Edits to a minibinder against a GNAT family acetyltransferase

The binder covered a patch of helix, strand and loop on its target, a GNAT family acetyltransferase from Caenispirillum. This surface was rich in aspartate and glutamate, with a few arginines and a scattering of aromatic and aliphatic side chains. Every structure and every effect on binding described here was computed rather than measured.

Target sequence: MPGAGTPGPVCLRAVEDVGRAALLAVRVAPHQARFVPDVAATLDEAAAMPEVHLRAVCLANREPPVVVGLLMYALDRDDRAPWIYRLLIDRDHQGKGLGGEALEAAVAELARAYPLRPAVYIGVRPENAEARALYARHGFEPDGRRVDGDIVLRRVVRER

Starting binder, a helical protein of 93 residues: SDDKGSIAAVIRELIRFFKERGDRENEERYRRLHFRLFRSQGGSPRTRRLFRERREQFEEIKELAQSPEELARRTSLLGEELEDELNAEERRR

A model of the two together, with the target as the first chain:
Amino acid sequence: MPGAGTPGPVCLRAVEDVGRAALLAVRVAPHQARFVPDVAATLDEAAAMPEVHLRAVCLANREPPVVVGLLMYALDRDDRAPWIYRLLIDRDHQGKGLGGEALEAAVAELARAYPLRPAVYIGVRPENAEARALYARHGFEPDGRRVDGDIVLRRVVRER
Amino acid sequence: SDDKGSIAAVIRELIRFFKERGDRENEERYRRLHFRLFRSQGGSPRTRRLFRERREQFEEIKELAQSPEELARRTSLLGEELEDELNAEERRR
């Protein structure tokens, strides 16, 4: 998969393996901060709900691994479907295709974690054009719903 | 006032309140509502304002309720109103 001169793939690691300080160094870009919680807020949200899962997004080709983001996901208790709640990429690593790589890694993680579920879901603010474009390029399409004003997007991971 | 912390705190108090009373139906209702908030990318300004208002009402109920039964009744009504407001917004397609 790695091309010559392109960023290496990302991998997902347990947040316990990378340390809180490394996670807190991840900074949401200013133009995205108005749309999503930052890392500290995300960690606080997850601490309150043991049913959600956190993963550190890391550069897999670095020794030691470099934390570049954070993923929060679960099988949603209300919707009974796999949801990506937060996918944050460090601002200093944006523009290198890492958002798309992290999104693909997240979808693969959810498909593996929830093998009987046909699709993965994510929400996006209508005004967040950058995220909407990214999600569309990666096979997410509106499913017709909104949650608190966010557009609900769905990606099929299994056609069986 | 604090938006996301206050919202999460109110929901957690409702969950704890009904869990301690053995009200599994309402406990489940508010656990599901908590996940619904996770689906939001930080909550709309309207939702943050709504939760701030409901937190103020919840504190008033805790201060003024004169019996455990009144506290339970008023707390349950507050939670129902909150959920109804959120559901009404989602149905406005």

The binder's second helix lay across the target's Met49, Tyr85 and the stretch from Asp76 to Asp78. The loop after it reached the target's Arg86, Asp148 and Asp150, while the first helix touched the target's Ala48. Each trial edited the binder and was compared with the baseline, meaning the best design so far, initially the starting one.

1. Arg31 to Ser and Arg39 to Gln, both in the second helix, were predicted to be very harmful. In the baseline, binder Arg39 formed salt bridges with the target's Asp76 and Asp78 and rested against its Trp83, Tyr85 and Val147. Binder Arg31 sat beside a like charge, the target's Arg77. The variant could not be placed reliably on the target. Glutamine is shorter than arginine and uncharged, so the loss of those salt bridges was a plausible cause.

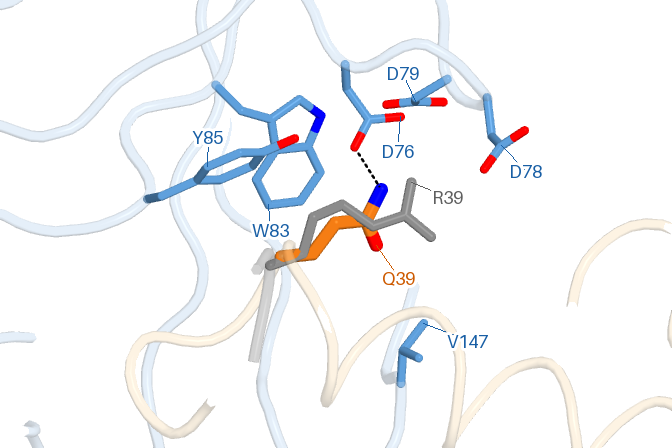
Arg39 to Gln, with the old side chain in gray, the new one in orange, and target residues including Asp76, Asp78 and Trp83 in blue. These views use one predicted model apiece and draw its polar contacts as dashes; only those that persist from model to model count as bonds in the text.

2. Arg31 to Tyr, Arg36 to Ala and Leu37 to Arg together had a severely harmful predicted effect. No dependable binding arrangement emerged. In the baseline's second helix, Arg36 had only grazed the target's Asp78 and Val147, and Leu37 the target's Arg86, so lost contacts explained little. The new arginine may have repelled the target's Arg86, or removing leucine may have disturbed the binder's own packing.

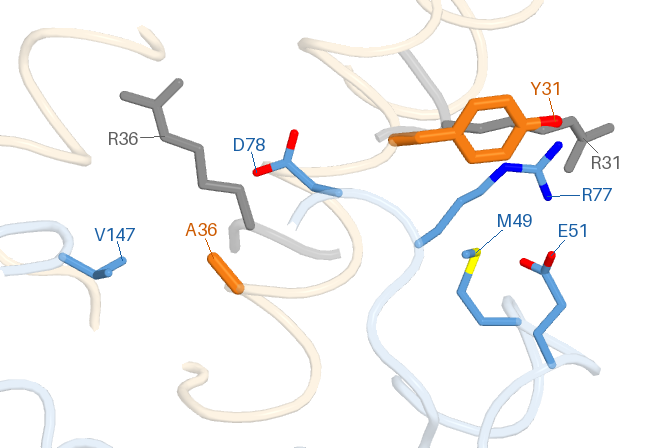
Arg31 to Tyr and Arg36 to Ala, overlaid on the baseline pose near target Arg77, Asp78 and Val147.

3. Lys4 to Met, Arg32 to Gly and Phe35 to Gln were predicted to be harmless, though no improvement, and the baseline stayed. Binder Phe35 had lain among the target's Met49, Glu51, Asp76, Arg77 and Tyr85. Glutamine kept some of that packing and added hydrogen bonds to the target's Arg77 and the backbone of its Leu75. Binder Gly32 gave up a salt bridge to target Asp78, while Met4 removed a positive charge near target Arg86 and made a backbone hydrogen bond to target Glu45. Gains and losses may have cancelled.

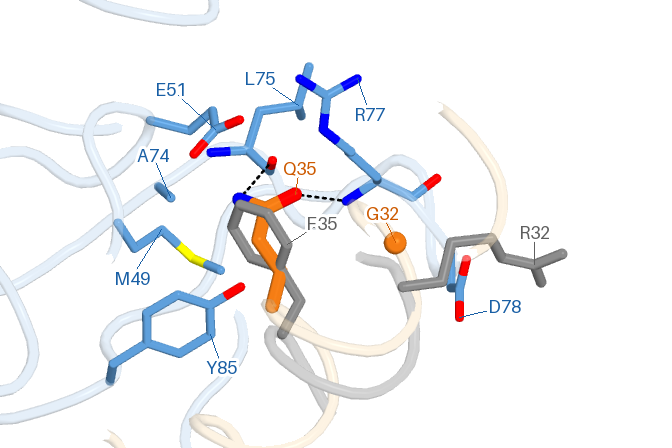
Phe35 to Gln and Arg32 to Gly, with target Met49, Leu75, Arg77 and Asp78.

4. Arg39 to Glu, Glu90 to Trp and Arg93 to Phe came out as very harmful in the prediction. The variant's position on the target was uncertain. Near the binder's end, Glu90 had touched target Val147, and Arg93 had hydrogen-bonded to the backbone of target Gly144. Bulky rings there may have contributed, but the likelier problem was a negative charge at binder position 39, facing the target's aspartates.

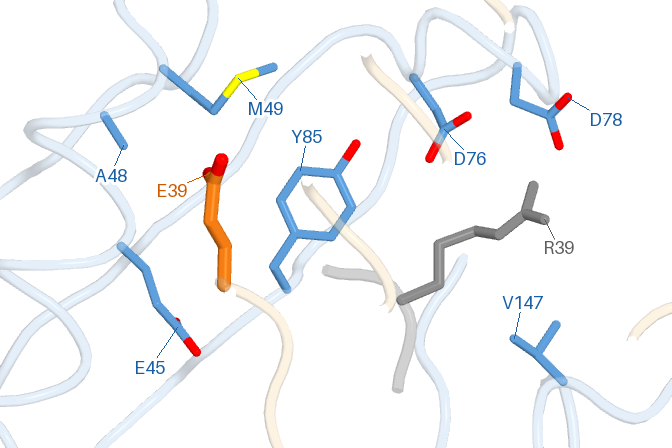
Arg39 to Glu, overlaid on the baseline pose near target Asp76, Asp78 and Tyr85.

5. Glu28 to Ser, Arg32 to Gln and Leu37 to Lys were predicted to be harmful. The baseline paired binder Glu28 with target Arg77 and binder Arg32 with target Asp78, salt bridges that neutral side chains cannot make. Arg32 had been removed without net cost in trial 3, which pointed toward position 28 or the positive charge again placed at 37. Without a trustworthy model of the complex, the cause remained open.

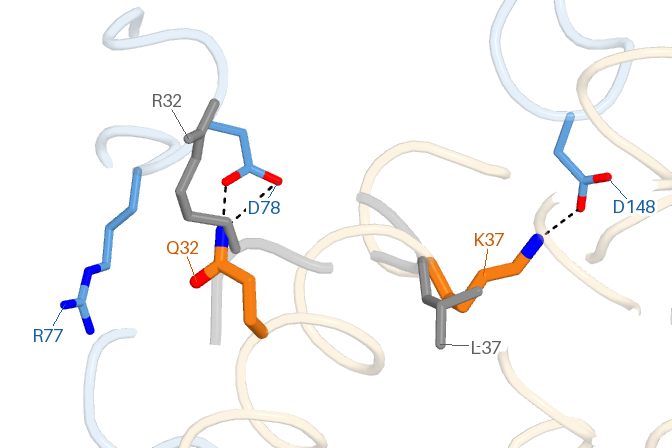
Arg32 to Gln and Leu37 to Lys, with target Arg77, Asp78 and Asp148.

6. For Ser40 to Lys and Gln41 to Leu, in the loop after the second helix, the predicted effect was strongly harmful. Binder Ser40 had hydrogen-bonded to the target's Asp148 and Arg86, and binder Gln41 to the target's Asp150 and Tyr85 backbone. The variant found no convincing placement. Leucine's side chain cannot form hydrogen bonds and lysine is much longer than serine, so either could have spoiled this polar fit.

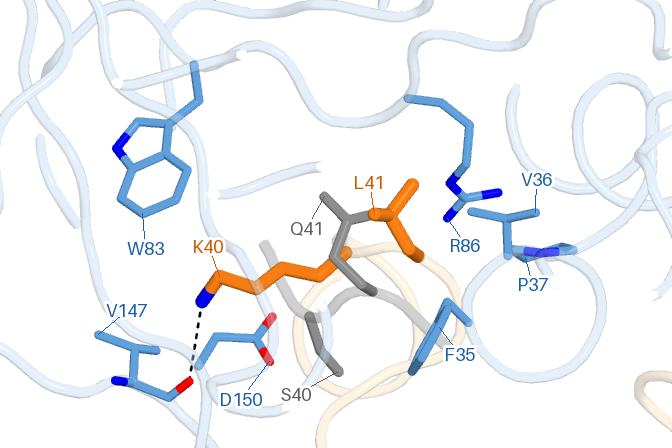
Gln41 to Leu and Ser40 to Lys, with target Trp83, Arg86 and Asp150.

7. Arg31 to Glu with Arg39 to Glu was predicted to be very harmful. Again the binding geometry was unresolved. An acid at binder position 31 might be expected to suit the neighbouring target Arg77, so suspicion fell on position 39, where glutamate would replace attraction to the target's Asp76 and Asp78 with repulsion.

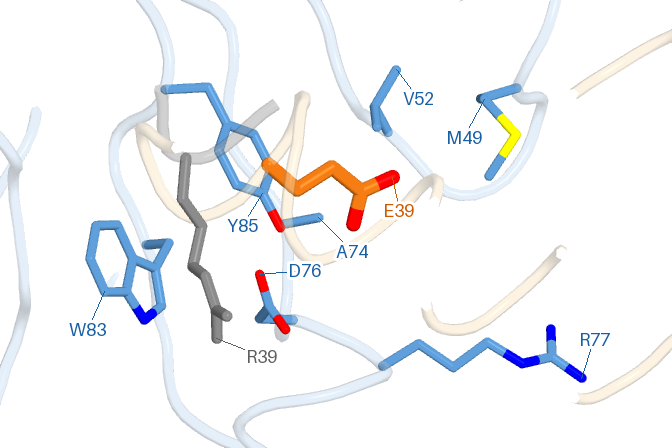
Arg39 to Glu, overlaid on the baseline pose near target Asp76, Arg77, Trp83 and Tyr85.

8. His34 to Phe, Phe38 to Leu and Gly42 to Val were predicted to be very helpful, and all three entered the baseline. In the binder's loop, Gly42 had hardly reached the target, whereas valine settled against the target's Phe35 and Val36. Binder Phe34 offered target Met49 a less polar partner than histidine had. Binder Leu38 touched less of the target than the ring it replaced, but kept the contacts with target Glu45 and Tyr85 and the backbone hydrogen bond to target Arg86. Better burial of nonpolar surface probably contributed, though no single edit could be credited.

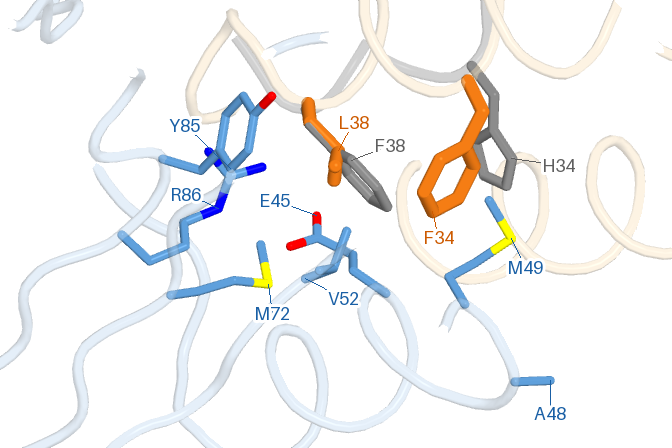
Phe38 to Leu and His34 to Phe, with target Glu45, Met49, Tyr85 and Arg86.

9. Lys4 to Asn, Glu28 to Val and Arg31 to Ile were, by prediction, very harmful. In the new baseline, binder Glu28 formed a salt bridge with target Arg77, and binder Arg31 with target Glu51. Both bridges disappeared: Val28, like Asn4, made no lasting contact, and Ile31 leaned on target Met49. The binder also shifted, and its Ser40 lost the backbone hydrogen bond to target Arg86. The charged pairs may together have helped hold the helix in place.

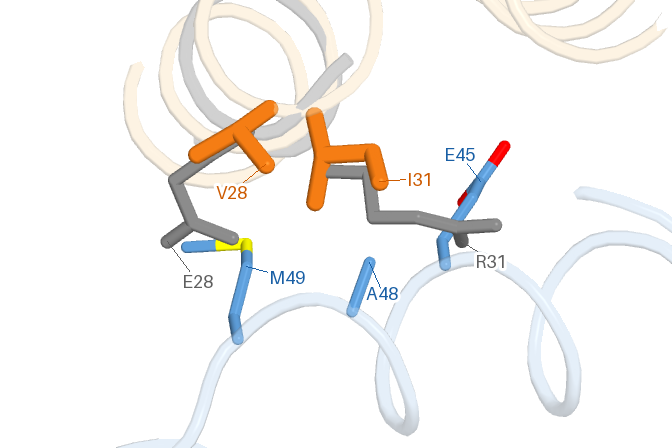
Arg31 to Ile and Glu28 to Val, with the old binder overlaid on the new pose near target Glu45, Ala48 and Met49.

10. Pairing Arg31 to Tyr with Arg39 to Asp was predicted to be highly harmful. No reliable complex was obtained. Aspartate is short and negative, a poor substitute for an arginine lying against the target's Asp76 and Asp79 and bridging to its Asp78. This agreed with the earlier replacements of binder Arg39, although Tyr31 had also appeared in the harmful trial 2.

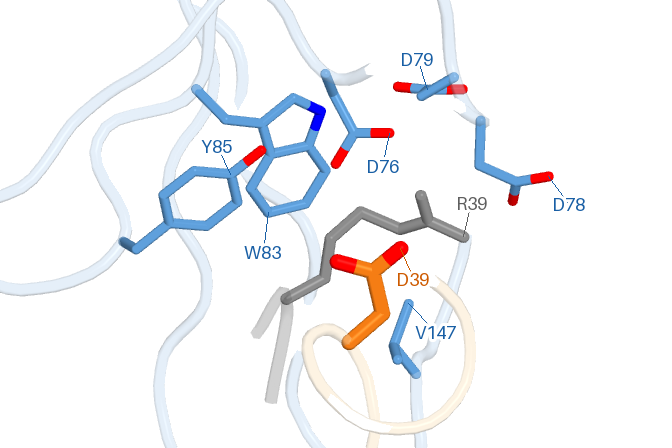
Arg39 to Asp, overlaid on the baseline pose near target Asp76, Asp78 and Asp79.

11. Arg12 to Val, Arg31 to Asp and Glu90 to Leu were harmless, leaving predicted binding about level, and were not kept. Binder Val12 lost arginine's hydrogen bond to the backbone of target Asp44, while binder Leu90 gained contact with target Asp148. Binder Asp31 formed a salt bridge with target Arg77 as binder Glu28 lost its own. Arg31 was therefore replaceable in this setting, perhaps because one acid could stand in for the other.

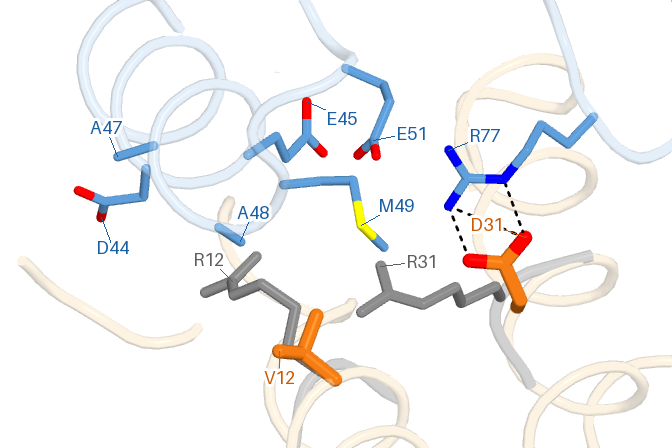
Arg31 to Asp and Arg12 to Val, with target Asp44, Ala48, Glu51 and Arg77.

12. The prediction for Glu28 to Val and Phe35 to Thr was that they were harmful. Valine gave up the salt bridge to target Arg77, this time with no new acid to take over. Threonine only brushed the target's Glu51, Asp76 and Tyr85, where the ring had fitted closely. Unlike the longer glutamine of trial 3, it may have lacked the reach to compensate with hydrogen bonds.

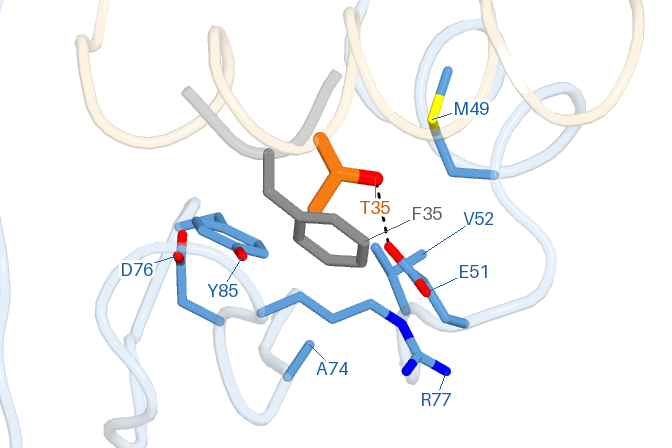
Phe35 to Thr, with target Glu51, Val52, Asp76, Arg77 and Tyr85.

13. Arg12 to Leu and Leu38 to Glu were predicted to be severely harmful. The variant had no well-defined bound position. Since valine had been tolerated at binder position 12, Glu38 was the stronger suspect. It would put a negative charge against the target's Glu45 and Tyr85, at a site that had accepted nonpolar phenylalanine and leucine.

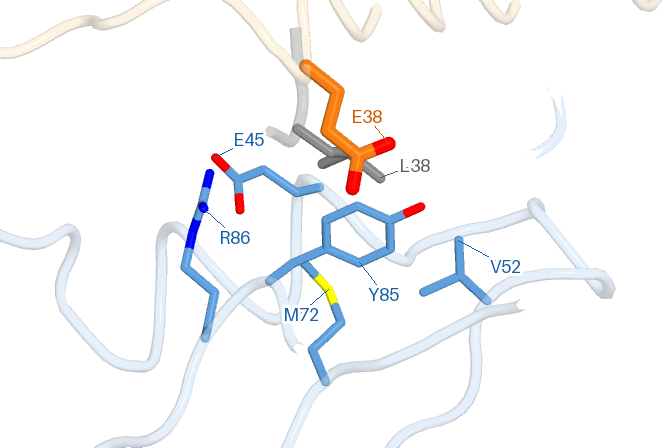
Leu38 to Glu, overlaid on the baseline pose near target Glu45, Met72 and Tyr85.

14. Gly5 to Arg and Arg12 to Lys, both in the first helix, had a helpful predicted effect and were carried into the baseline. Binder Gly5 had made no consistent contact, but arginine lay against the target's Ala41 and formed a salt bridge with its Asp44. Binder Lys12 hydrogen-bonded to the target backbone at Asp44, Glu45 and Ala47 and touched target Met49. Lysine's ammonium group suits the exposed carbonyls at the end of a helix, so either edit could have supplied the gain.

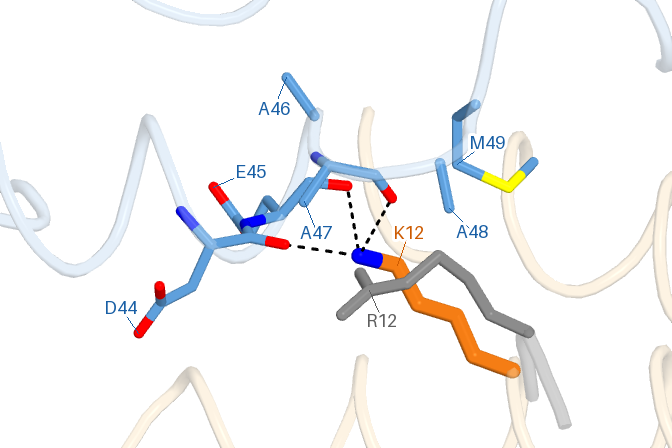
Arg12 to Lys, with target Asp44, Glu45, Ala47 and Met49.

15. Phe35 to His and Ser44 to Pro were predicted to be harmful. Histidine remained well engaged, hydrogen-bonding to the target's Glu51, Tyr85 and Arg77 backbone. In the binder's loop, Ser44 had bonded to target Asp148 through both backbone and side chain, whereas proline scarcely met it. Proline has neither a backbone amide hydrogen nor a hydroxyl, which made it the likelier cause.

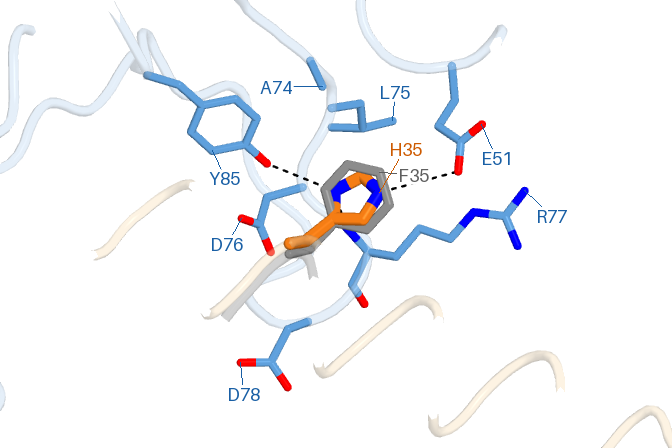
Phe35 to His, with target Glu51, Asp76, Arg77 and Tyr85.

16. Ser44 to Pro combined with Glu90 to Tyr was harmful to predicted binding. Binder Tyr90 gained contact with target Asp148, but that aspartate lost its hydrogen bonds from both Ser44 and Thr47 of the binder. Seeing the same loss at position 44 with a different companion edit strengthened the inference that serine's hydrogen bonds mattered.

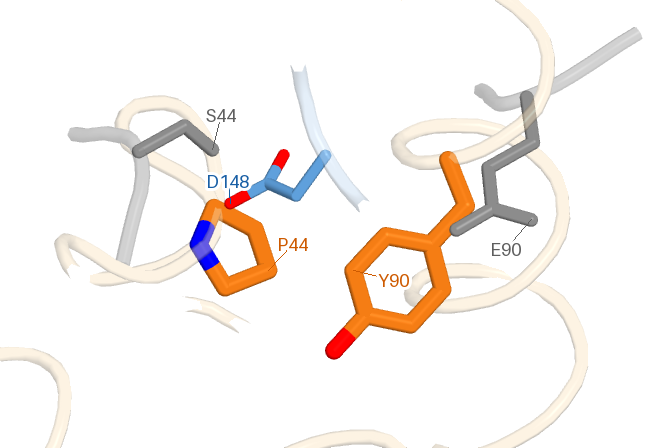
Ser44 to Pro and Glu90 to Tyr, with the old binder overlaid on the new pose near target Asp148.

The best design was that of trial 14, which carried Gly5 to Arg, Arg12 to Lys, His34 to Phe, Phe38 to Leu and Gly42 to Val. It was predicted to be far better than the start, and its interface was modelled with confidence.

Final binder: SDDKRSIAAVIKELIRFFKERGDRENEERYRRLFFRLLRSQVGSPRTRRLFRERREQFEEIKELAQSPEELARRTSLLGEELEDELNAEERRR

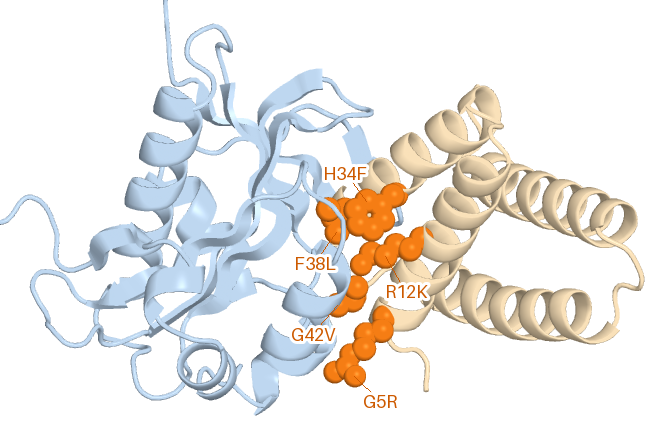
The final complex, with the target in pale blue, the binder in pale orange, and side chains that differ from the start as orange spheres.

The predictions favored a binder that met this target's acids with positive charges and hydrogen bond donors while covering the nonpolar patches between them. Because edits always came in groups, each position's role remained an inference. The most consistent case was binder Arg39 against the target's Asp76 and Asp78. The largest gain came with nonpolar side chains at binder positions 34, 38 and 42, and a further gain with Arg5 and Lys12 near target Asp44. The predictions also favored an acid at binder position 28 or 31 for target Arg77, a side chain with the reach of phenylalanine or glutamine at 35, and the polar binder residues Ser40, Gln41, Ser44 and Thr47. They argued against binders with Arg39 neutralized or reversed in charge, an acid at 38, a positive charge at 37, lysine and leucine together at 40 and 41, or proline at 44.